# Substitutions in a minibinder for dehydrogenase/reductase SDR family member 6

The binder covered a broad surface of dehydrogenase/reductase SDR family member 6, made up of an exposed strand, hydrophobic patches on neighbouring helices, and a more polar region bearing arginines.

Target sequence: MNLNVRSMYLMIRTFLPKMLKQKSGNIINMSSVASSIKGVVNRCVYSTSKAAVIGLTKSVAADFIEQGIRCNCICPGTVDTPSLRERIQARPDPEQALQDFLDRQKTGRMATAEEVAHLFVYLASDESAYVTGNELIIDGGWSL

Starting sequence of the 75-residue binder: MKKKQKKKLLKVLKEFLDPYDGDNDVTITVVPPNEDDKLQIIIDDDYEEDDEIIEILATIDDDGDVFIKKYIEKK

A model of the two together, with the target as the first chain:
């Protein structure tokens, strides 16, 4: 928990002097819907850590916007990845576990890794120049 | 960012999302580099709760070439 947010802060501190010298920087952190966005059962430590990422994101954006730095975070719901598939298959009832994950999203499906990656590409590009200090939800309606 | 660079960044990001399973703390930070590189992607994967933090630094230059470095730090 503490290490995720601490590591992210330390990495930002490492690169921030260079960004300030250039008067240019674009930081995109990964948070989660399981955070300050939505209470999720049995995720206390994880959700606290991910809520801290949102706070960190907004603070960096506010402190350095005048120096040309943007800072945003992405808040996925459930993402269909090889690691998640392995975790599902390790459950006592993998078919029920998969259905439980699908049922979270109002769309009835998980996001693809590509869908989340497209949001990262948008935020990294000049097309999103007016977007900063934001927690951008991509969750198939889970948090609705 | 050029269309060719966007496609290469998309491929890199998809690969780095593979460890994400909802219970781990895979963290992806994209930081613009100094004048030598255009974009840096920092991935921090420390959910495993060991005494090491694994950080992956990927940069994409103006030509769209990707450079990856892996850093291992003790907690």
């Amino acid at each position: 928990m503490n290490l995720n947010v601490r590591s992210m802060y330390l990495m930002i501190r490492t690169f921030l002097p260079k960004m300030l010298k250039q008067k240019s920087g674009n930081i995109i952190n990964m948070s989660s819907v399981a955070s300050s966005i939505k209470g999720v059962v049995n995720r206390c430590v994880y959700s606290t850590s991910k809520a801290a990422v949102i706070g960190l994101t907004k603070s960096v954006a506010a402190d350095f916007i005048e120096q040309g730095i943007r800072c945003n975070c992405i808040c996925p719901g459930t993402v269909d990845t090889p690691s998640l598939r392995e975790r599902i298959q390790a459950r006592p009832d993998p078919e029920q576990a998969l259905q439980d994950f699908l049922d979270r999203q109002k769309t009835g499906r998980m996001a693809t890794a590509e869908e989340v990656a497209h949001l990262f590409v948008y935020l990294a590009s000049d097309e999103s120049a007016y977007v900063t200090g934001n927690e951008l939800i991509i969750d198939g309606g889970w948090s609705l | 960012m050029k269309k060719k660079q966007k496609k290469k960044l998309l491929k890199v990001l998809k690969e780095f999302l593979d460890p994400y399973d909802g219970d781990n703390d895979v963290t992806i930070t994209v930081v613009p580099p100094n004048e030598d590189d255009k974009l840096q992607i920092i991935i921090d994967d420390d959910y495993e709760e060991d005494d090491e933090i694994i950080e992956i630094l990927a940069t994409i230059d103006d030509d769209g070439d990707v450079f990856i470095k892996k850093y291992i730090e003790k907690k």

In the starting design, leucines on the binder's first helix lay against the target helix spanning A113 to A124. The following binder loop reached target R43, S83 and R87, while the first strand paired with target I28 and, together with the second strand, covered target M11 and F15.

All structures and outcomes here were computed rather than measured, so even plausible effects on binding remain predictions. Each candidate was made from the current lead, the best design up to that point, and compared with it.

## D21E/Q40N

With D21E in the loop and Q40N in the second strand, the candidate scored below the starting design. Binder D21 had rested against target S83 and L84 and formed a salt bridge with R87, whereas binder Q40 had only grazed target F15. The candidate could not be placed reliably on the target, so its contacts offered no explanation. It was set aside.

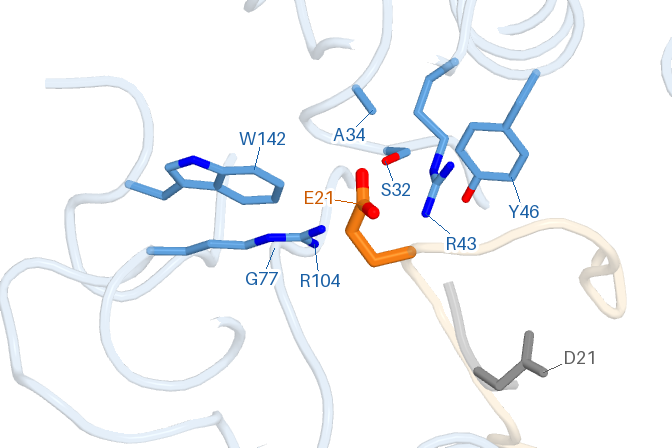
D21E laid onto the earlier pose near target R43, Y46 and R104, with the old side chain gray, the new one orange and target residues blue. Only one of the repeated predictions is pictured each time, with dashes for its possible hydrogen bonds; the discussion ignores those that don't recur across predictions.

## D23T/L57V

Combining D23T in the loop with L57V in the third strand left the modelled interaction about the same. Threonine gave up the aspartate's salt bridges to target R43 and R87, and valine lost a marginal contact with target F15. Binder N34 took over hydrogen bonding to target Q22 from binder P33. The salt bridges seemed dispensable or compensated for, and the starting design remained the lead.

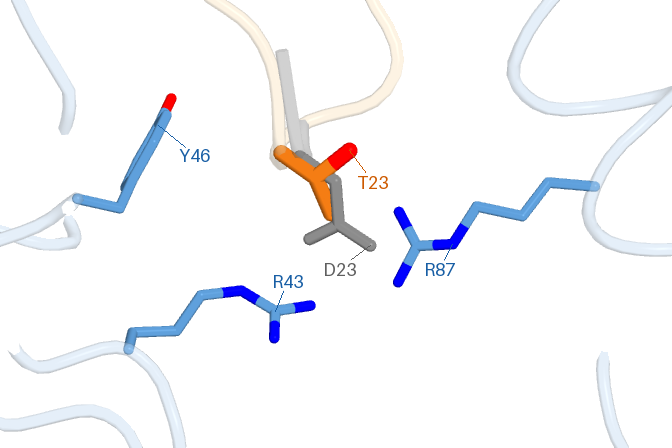
D23T beside target R43, Y46 and R87.

## P32K/E55R

P32K in the first strand and E55R in the third made the modelled interaction stronger. The proline had nestled against target M19, G25 and N26, but lysine only brushed target D126. The glutamate's contact with target M11 likewise gave way to a light touch of arginine on target S7. These sparser contacts did not explain the gain, although replacing proline frees a backbone NH for strand pairing. Both substitutions were carried forward.

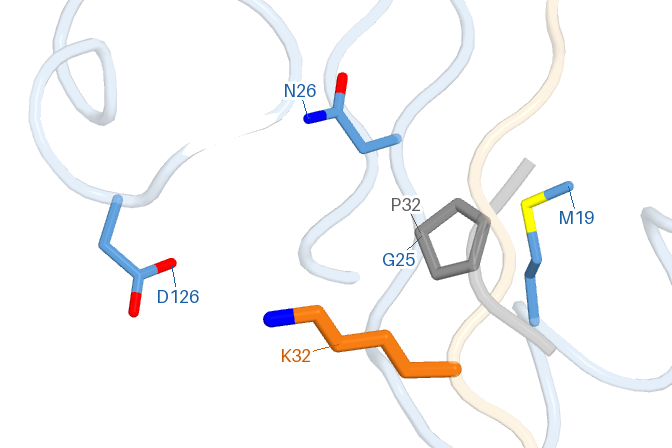
P32K with target M19, G25, N26 and D126.

## L10I/D44E

The candidate carrying L10I in the helix and D44E in the second strand scored level with the current lead. Isoleucine kept the leucine's contacts with target H118 and V121 but lost A117, while the longer glutamate gained a hydrogen bond to target S7. Small gains and losses may have cancelled, and neither substitution was kept.

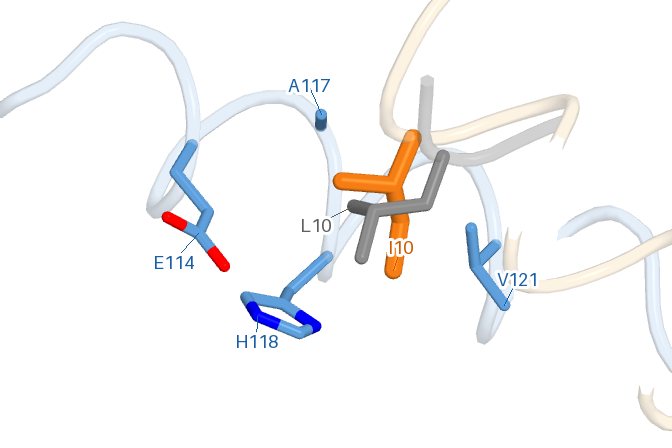
L10I among target E114, A117, H118 and V121.

## D18N/G22Q

D18N at the end of the helix and G22Q in the loop made little difference to the modelled interaction. Asparagine stayed against target P82, but binder positions 18 and 19 lost their backbone hydrogen bonds to target S83. Glutamine exchanged the glycine's backbone bonds to target R43 and Y46 for a hydrogen bond to target R104, perhaps offsetting the losses. The lead was unchanged.

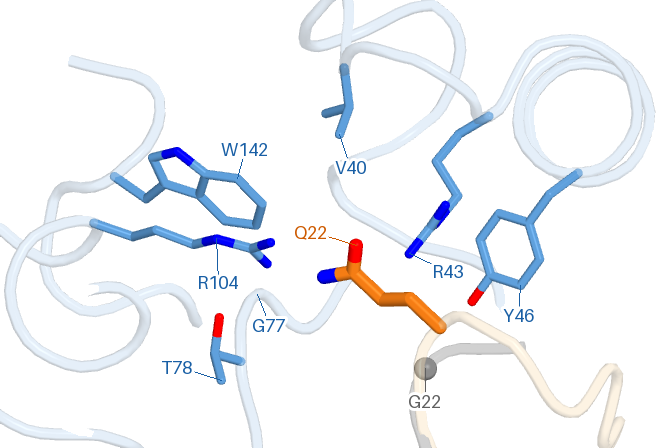
G22Q near target R43, Y46, R104 and W142.

## K14A/D23E

With K14A in the helix and D23E in the loop, the candidate scored about the same as the current lead and was not adopted. Alanine removed the salt bridge to target E114, and glutamate did not maintain the aspartate's bridges to target R43 and R87. As with D23T, these charge pairs appeared to contribute little, as is common where water competes for them.

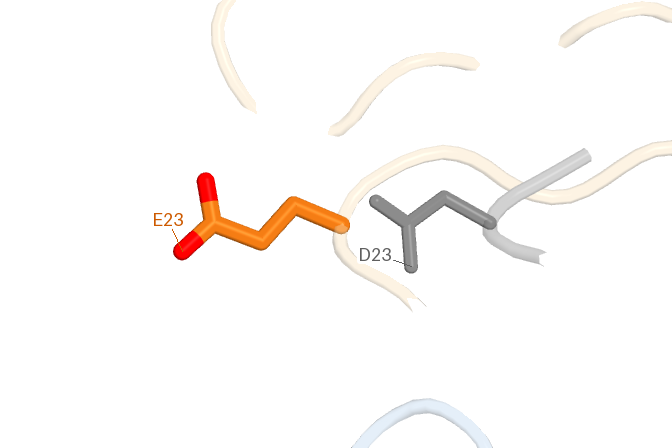
D23E, with the old binder laid onto the new pose.

## D18K/P33E

D18K at the helix end and P33E just after the first strand scored above the current lead. Lysine preserved the contact with target P82 and the backbone bond with target S83, despite the reversed charge. Where proline had merely skimmed target Q22, glutamate lay against target F15 and formed a salt bridge with the target's own K18. That added contact was a plausible source of the gain, but the substitutions were not tested separately. Both entered the lead.

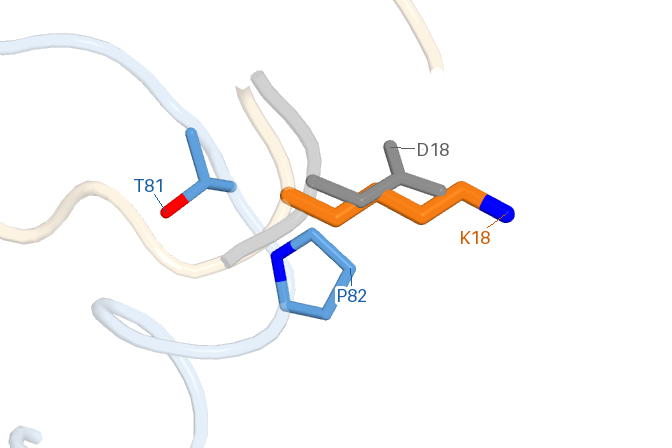
Binder substitution D18K beside target T81 and P82.

## V31L/R55N

The modelled interaction got weaker with V31L in the first strand and R55N in the third. Leucine retained the valine's contacts with target F15 and M19 and added I27. Asparagine, like the arginine before it, only grazed target S7, and it also brushed M11. The contacts did not account for the decline, and the pair was dropped.

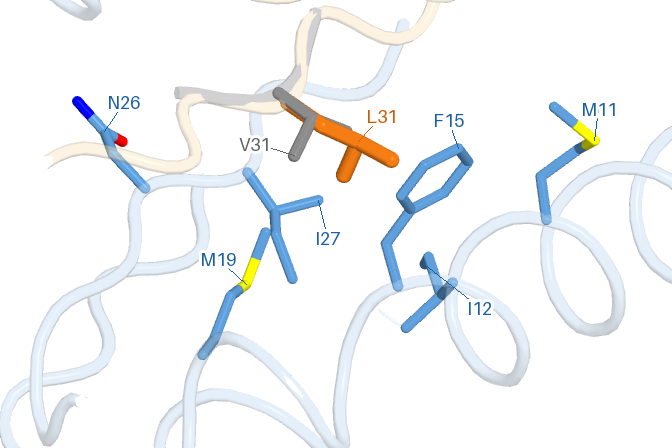
V31L among target F15, M19 and I27.

## L17V/Q40M

L17V in the helix, paired with Q40M in the second strand, scored below the current lead and was discarded. Valine still met target A113 and V116, and methionine still met target F15. Binder K18, however, lost its backbone bond with target S83. Valine suits helices less well than leucine and might have disturbed its neighbour, though the methionine could also have contributed.

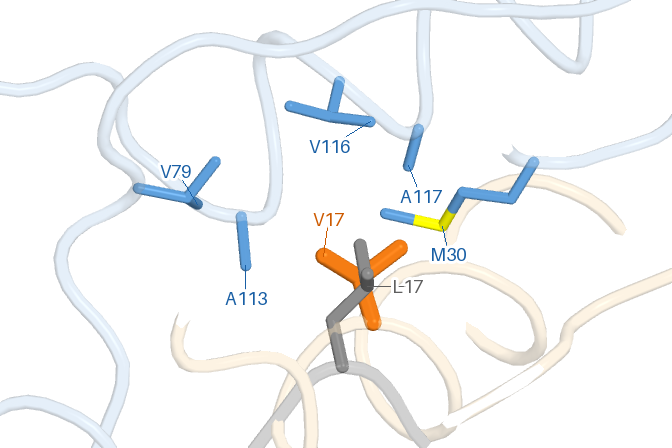
L17V near target M30, A113 and V116.

## I42V/D44L

The second-strand substitutions I42V and D44L left the modelled interaction essentially unchanged. Valine covered target M11 and F15 as isoleucine had, and leucine settled against target S7 and M8, where aspartate had hardly reached S7. The extra packing brought no clear predicted benefit, so the lead stood.

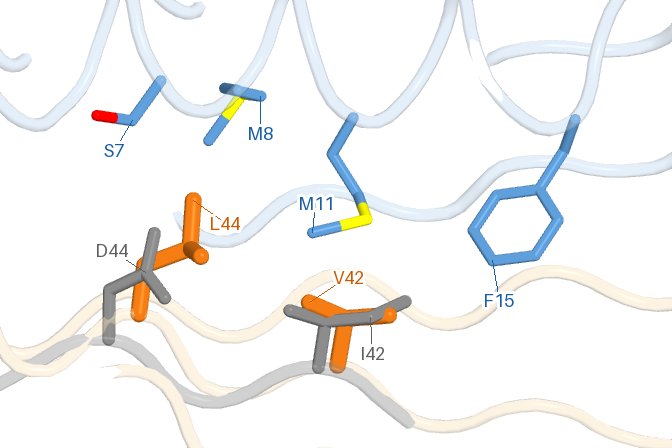
I42V/D44L facing target S7, M8, M11 and F15.

## L9F/N34K

L9F in the helix and N34K in the loop after the first strand scored on a par with the current lead. Phenylalanine extended the leucine's contact with target V121 to F120 and A124, while lysine lost the asparagine's hydrogen bond to target S24. Salt bridges from binder K6 and K14 also disappeared, possibly balancing the larger hydrophobic contact. Neither substitution was retained.

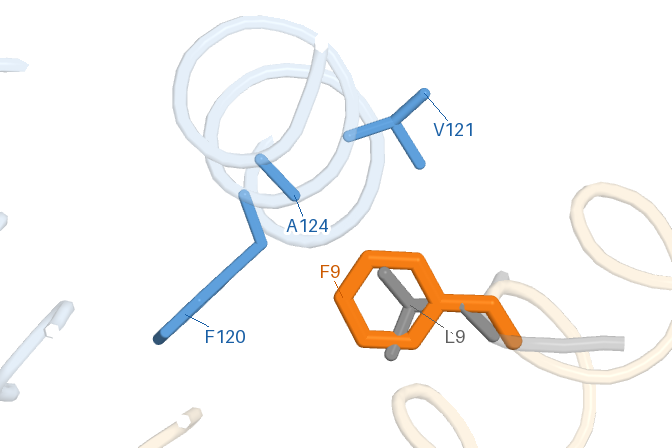
L9F against target F120, V121 and A124.

## K14R/L17K

The helix substitutions K14R and L17K made the modelled interaction much weaker. Arginine preserved the salt bridge to target E114, but lysine lost the leucine's hold on target A113 and V116. The binder shifted, and its K18 and P19 lost their bonds to target S83. A charge facing a hydrophobic patch was the likeliest cause, although it was not tested alone. The candidate was rejected.

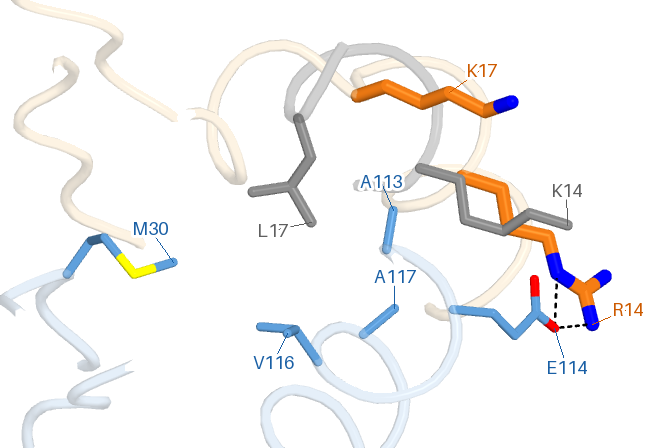
K14R/L17K with target A113, E114, V116 and A117.

## D25L/E73I

With D25L just before the first strand and E73I in the fourth, the candidate scored above the current lead. Aspartate had touched and hydrogen-bonded to target N4. Leucine bonded to that residue through its backbone and placed its side chain on target Y46, while binder G22 regained a backbone bond to target R43. Binder position 73 made no lasting contact before or after, so covering the aromatic ring seemed the more direct explanation. Both substitutions were carried forward.

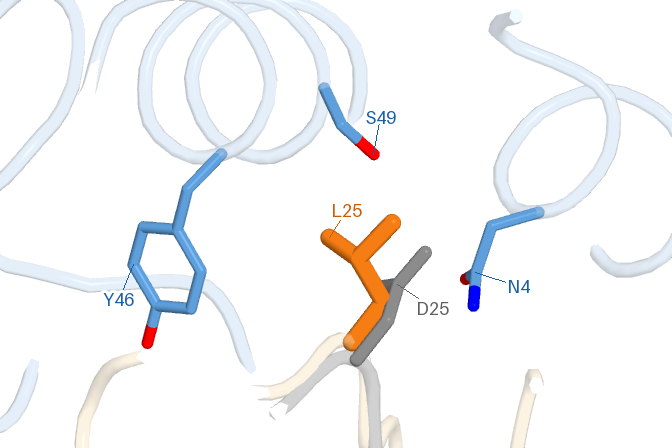
D25L beside target N4, Y46 and S49.

## T29I/I42V

T29I in the first strand and I42V in the second scored far below the current lead and were not kept. Isoleucine stayed on target M11 and reached I27, but lacked the hydroxyl with which threonine could bond to target N29. Binder positions 42 and 33 both lost contact with target F15. Since I42V had been tolerated alongside D44L, suspicion fell on the missing hydrogen bond, though reduced packing may have added to it.

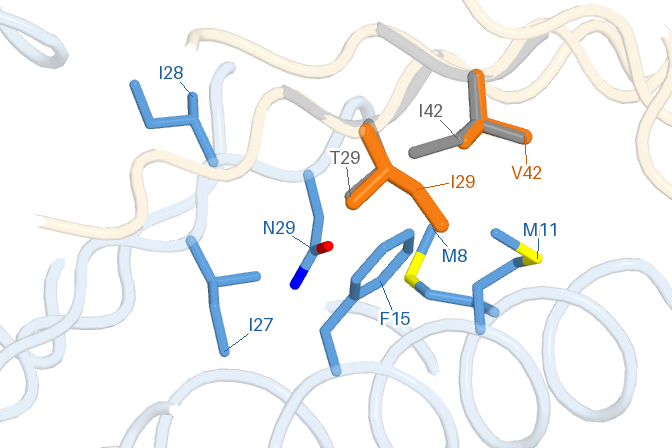
T29I/I42V near target M11, F15, I27 and N29.

## G22L/L25V

The loop substitutions G22L and L25V weakened the modelled interaction greatly. The new leucine touched target V79, and its backbone bonded to target Y46 instead of R43. Valine lost the packing on target Y46 and the backbone bond to N4, though it still touched N4. Binder K18 also came away from target P82 and S83, suggesting that the loop had rearranged unfavourably. The lead stayed as it was.

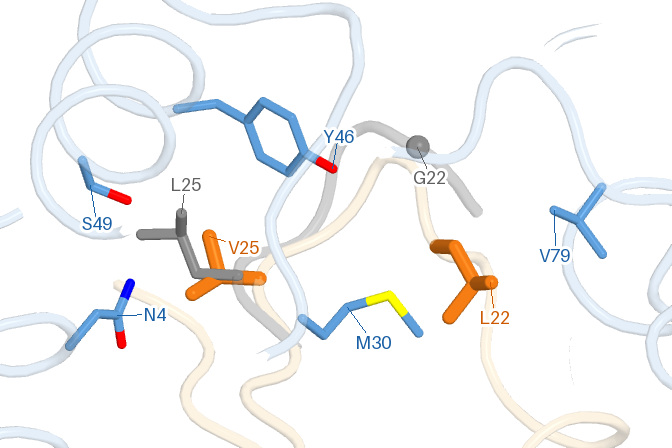
G22L/L25V with target N4, Y46 and V79.

## K6Y/V26A

K6Y in the helix and V26A in the first strand scored below the current lead. Tyrosine remained on target V121 but traded the salt bridge with target E127 for a hydrogen bond to H118. At binder position 26, backbone bonding moved from target K50 to M30. Either change might have been responsible, and both were abandoned.

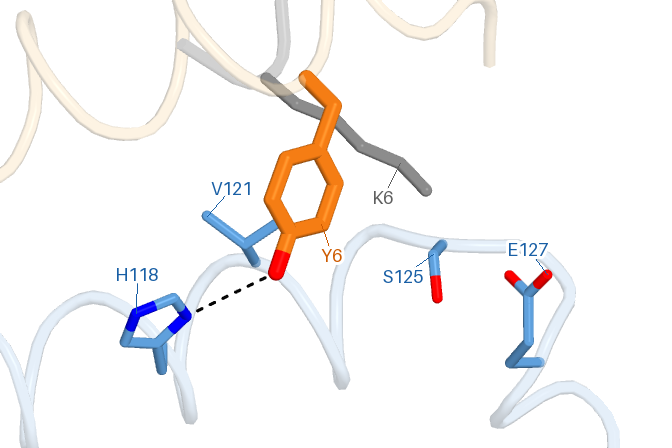
K6Y among target H118, V121 and E127.

## K18Q/V31M

K18Q at the helix end and V31M in the first strand gave a weaker modelled interaction. Glutamine kept the contact with target P82 but lost the backbone bond with S83. Methionine stayed on target M19 but left F15, as did binder E33. Together with the V31L candidate, this hinted that compact valine fitted better than longer side chains. The pair was not adopted.

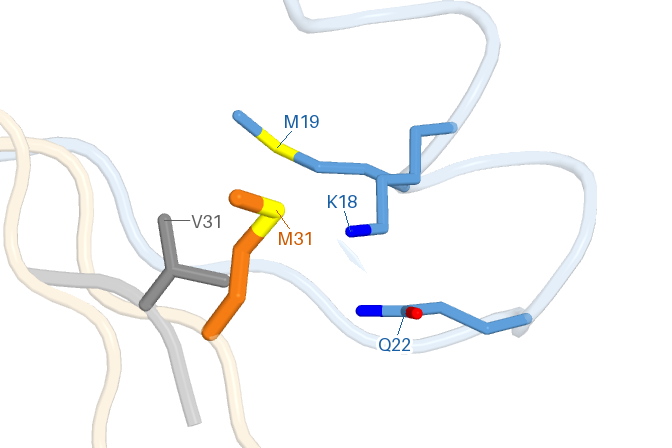
V31M near target K18, M19 and Q22, with the old binder laid onto the new pose.

## L10V/L17A

The helix substitutions L10V and L17A scored about level with the current lead, which was retained. Valine met target E114 and A117, giving up H118 and V121, while alanine only brushed target T81 and A113. The contacts did not explain this tolerance, but it suggested that lost bulk alone had not caused the declines with valine or lysine at binder position 17.

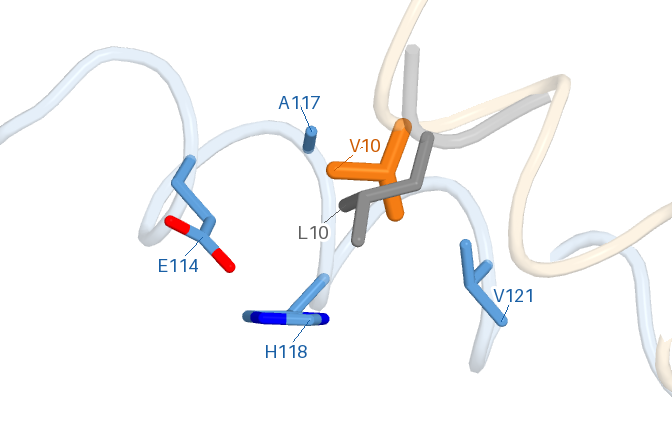
L10V beside target E114, A117, H118 and V121.

## P32K/E55R/D18K/P33E/D25L/E73I

The best design overall carried these six substitutions. It scored far above the start, and its interface was predicted with confidence.

Final sequence: MKKKQKKKLLKVLKEFLKPYDGDNLVTITVVKENEDDKLQIIIDDDYEEDDEIIRILATIDDDGDVFIKKYIIKK

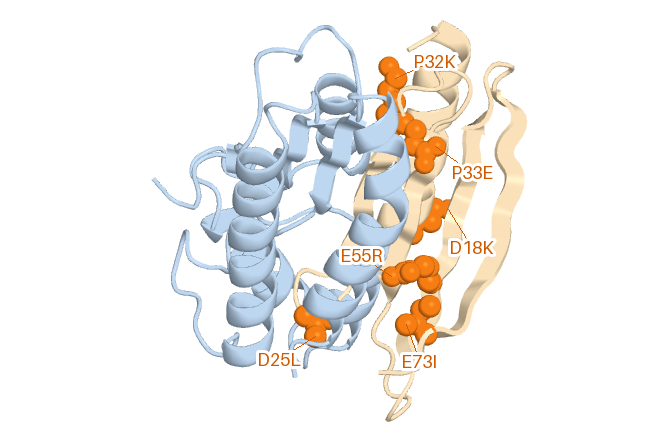
The final complex, with the target pale blue, the binder pale orange and side chains differing from the start as orange spheres.

The predictions favoured a binder whose first strand paired with the target's backbone, through binder I28, V30 and K32 opposite target M30, I28 and N26. Around this pairing they favoured a hydrogen-bonding threonine at binder position 29, compact hydrophobic side chains at 31 and 42 over target F15, and glutamate at 33 near target K18. Binder helix positions 9, 10, 13 and 17 supplied a nonpolar face, with some freedom in size. Toward the loop, the preferred arrangement had binder K18 bonded through its backbone to target S83, glycine at 22, and leucine at 25 against target Y46.

Because substitutions came in pairs, these preferences remained inferences. Salt bridges from binder positions 14 and 23 appeared optional, and extra hydrophobic bulk at 9 or 44 brought no clear gain. The predictions argued against lengthening the side chain at 31, and most strongly against candidates that put a charge at 17, removed the hydroxyl at 29, or combined leucine at 22 with valine at 25.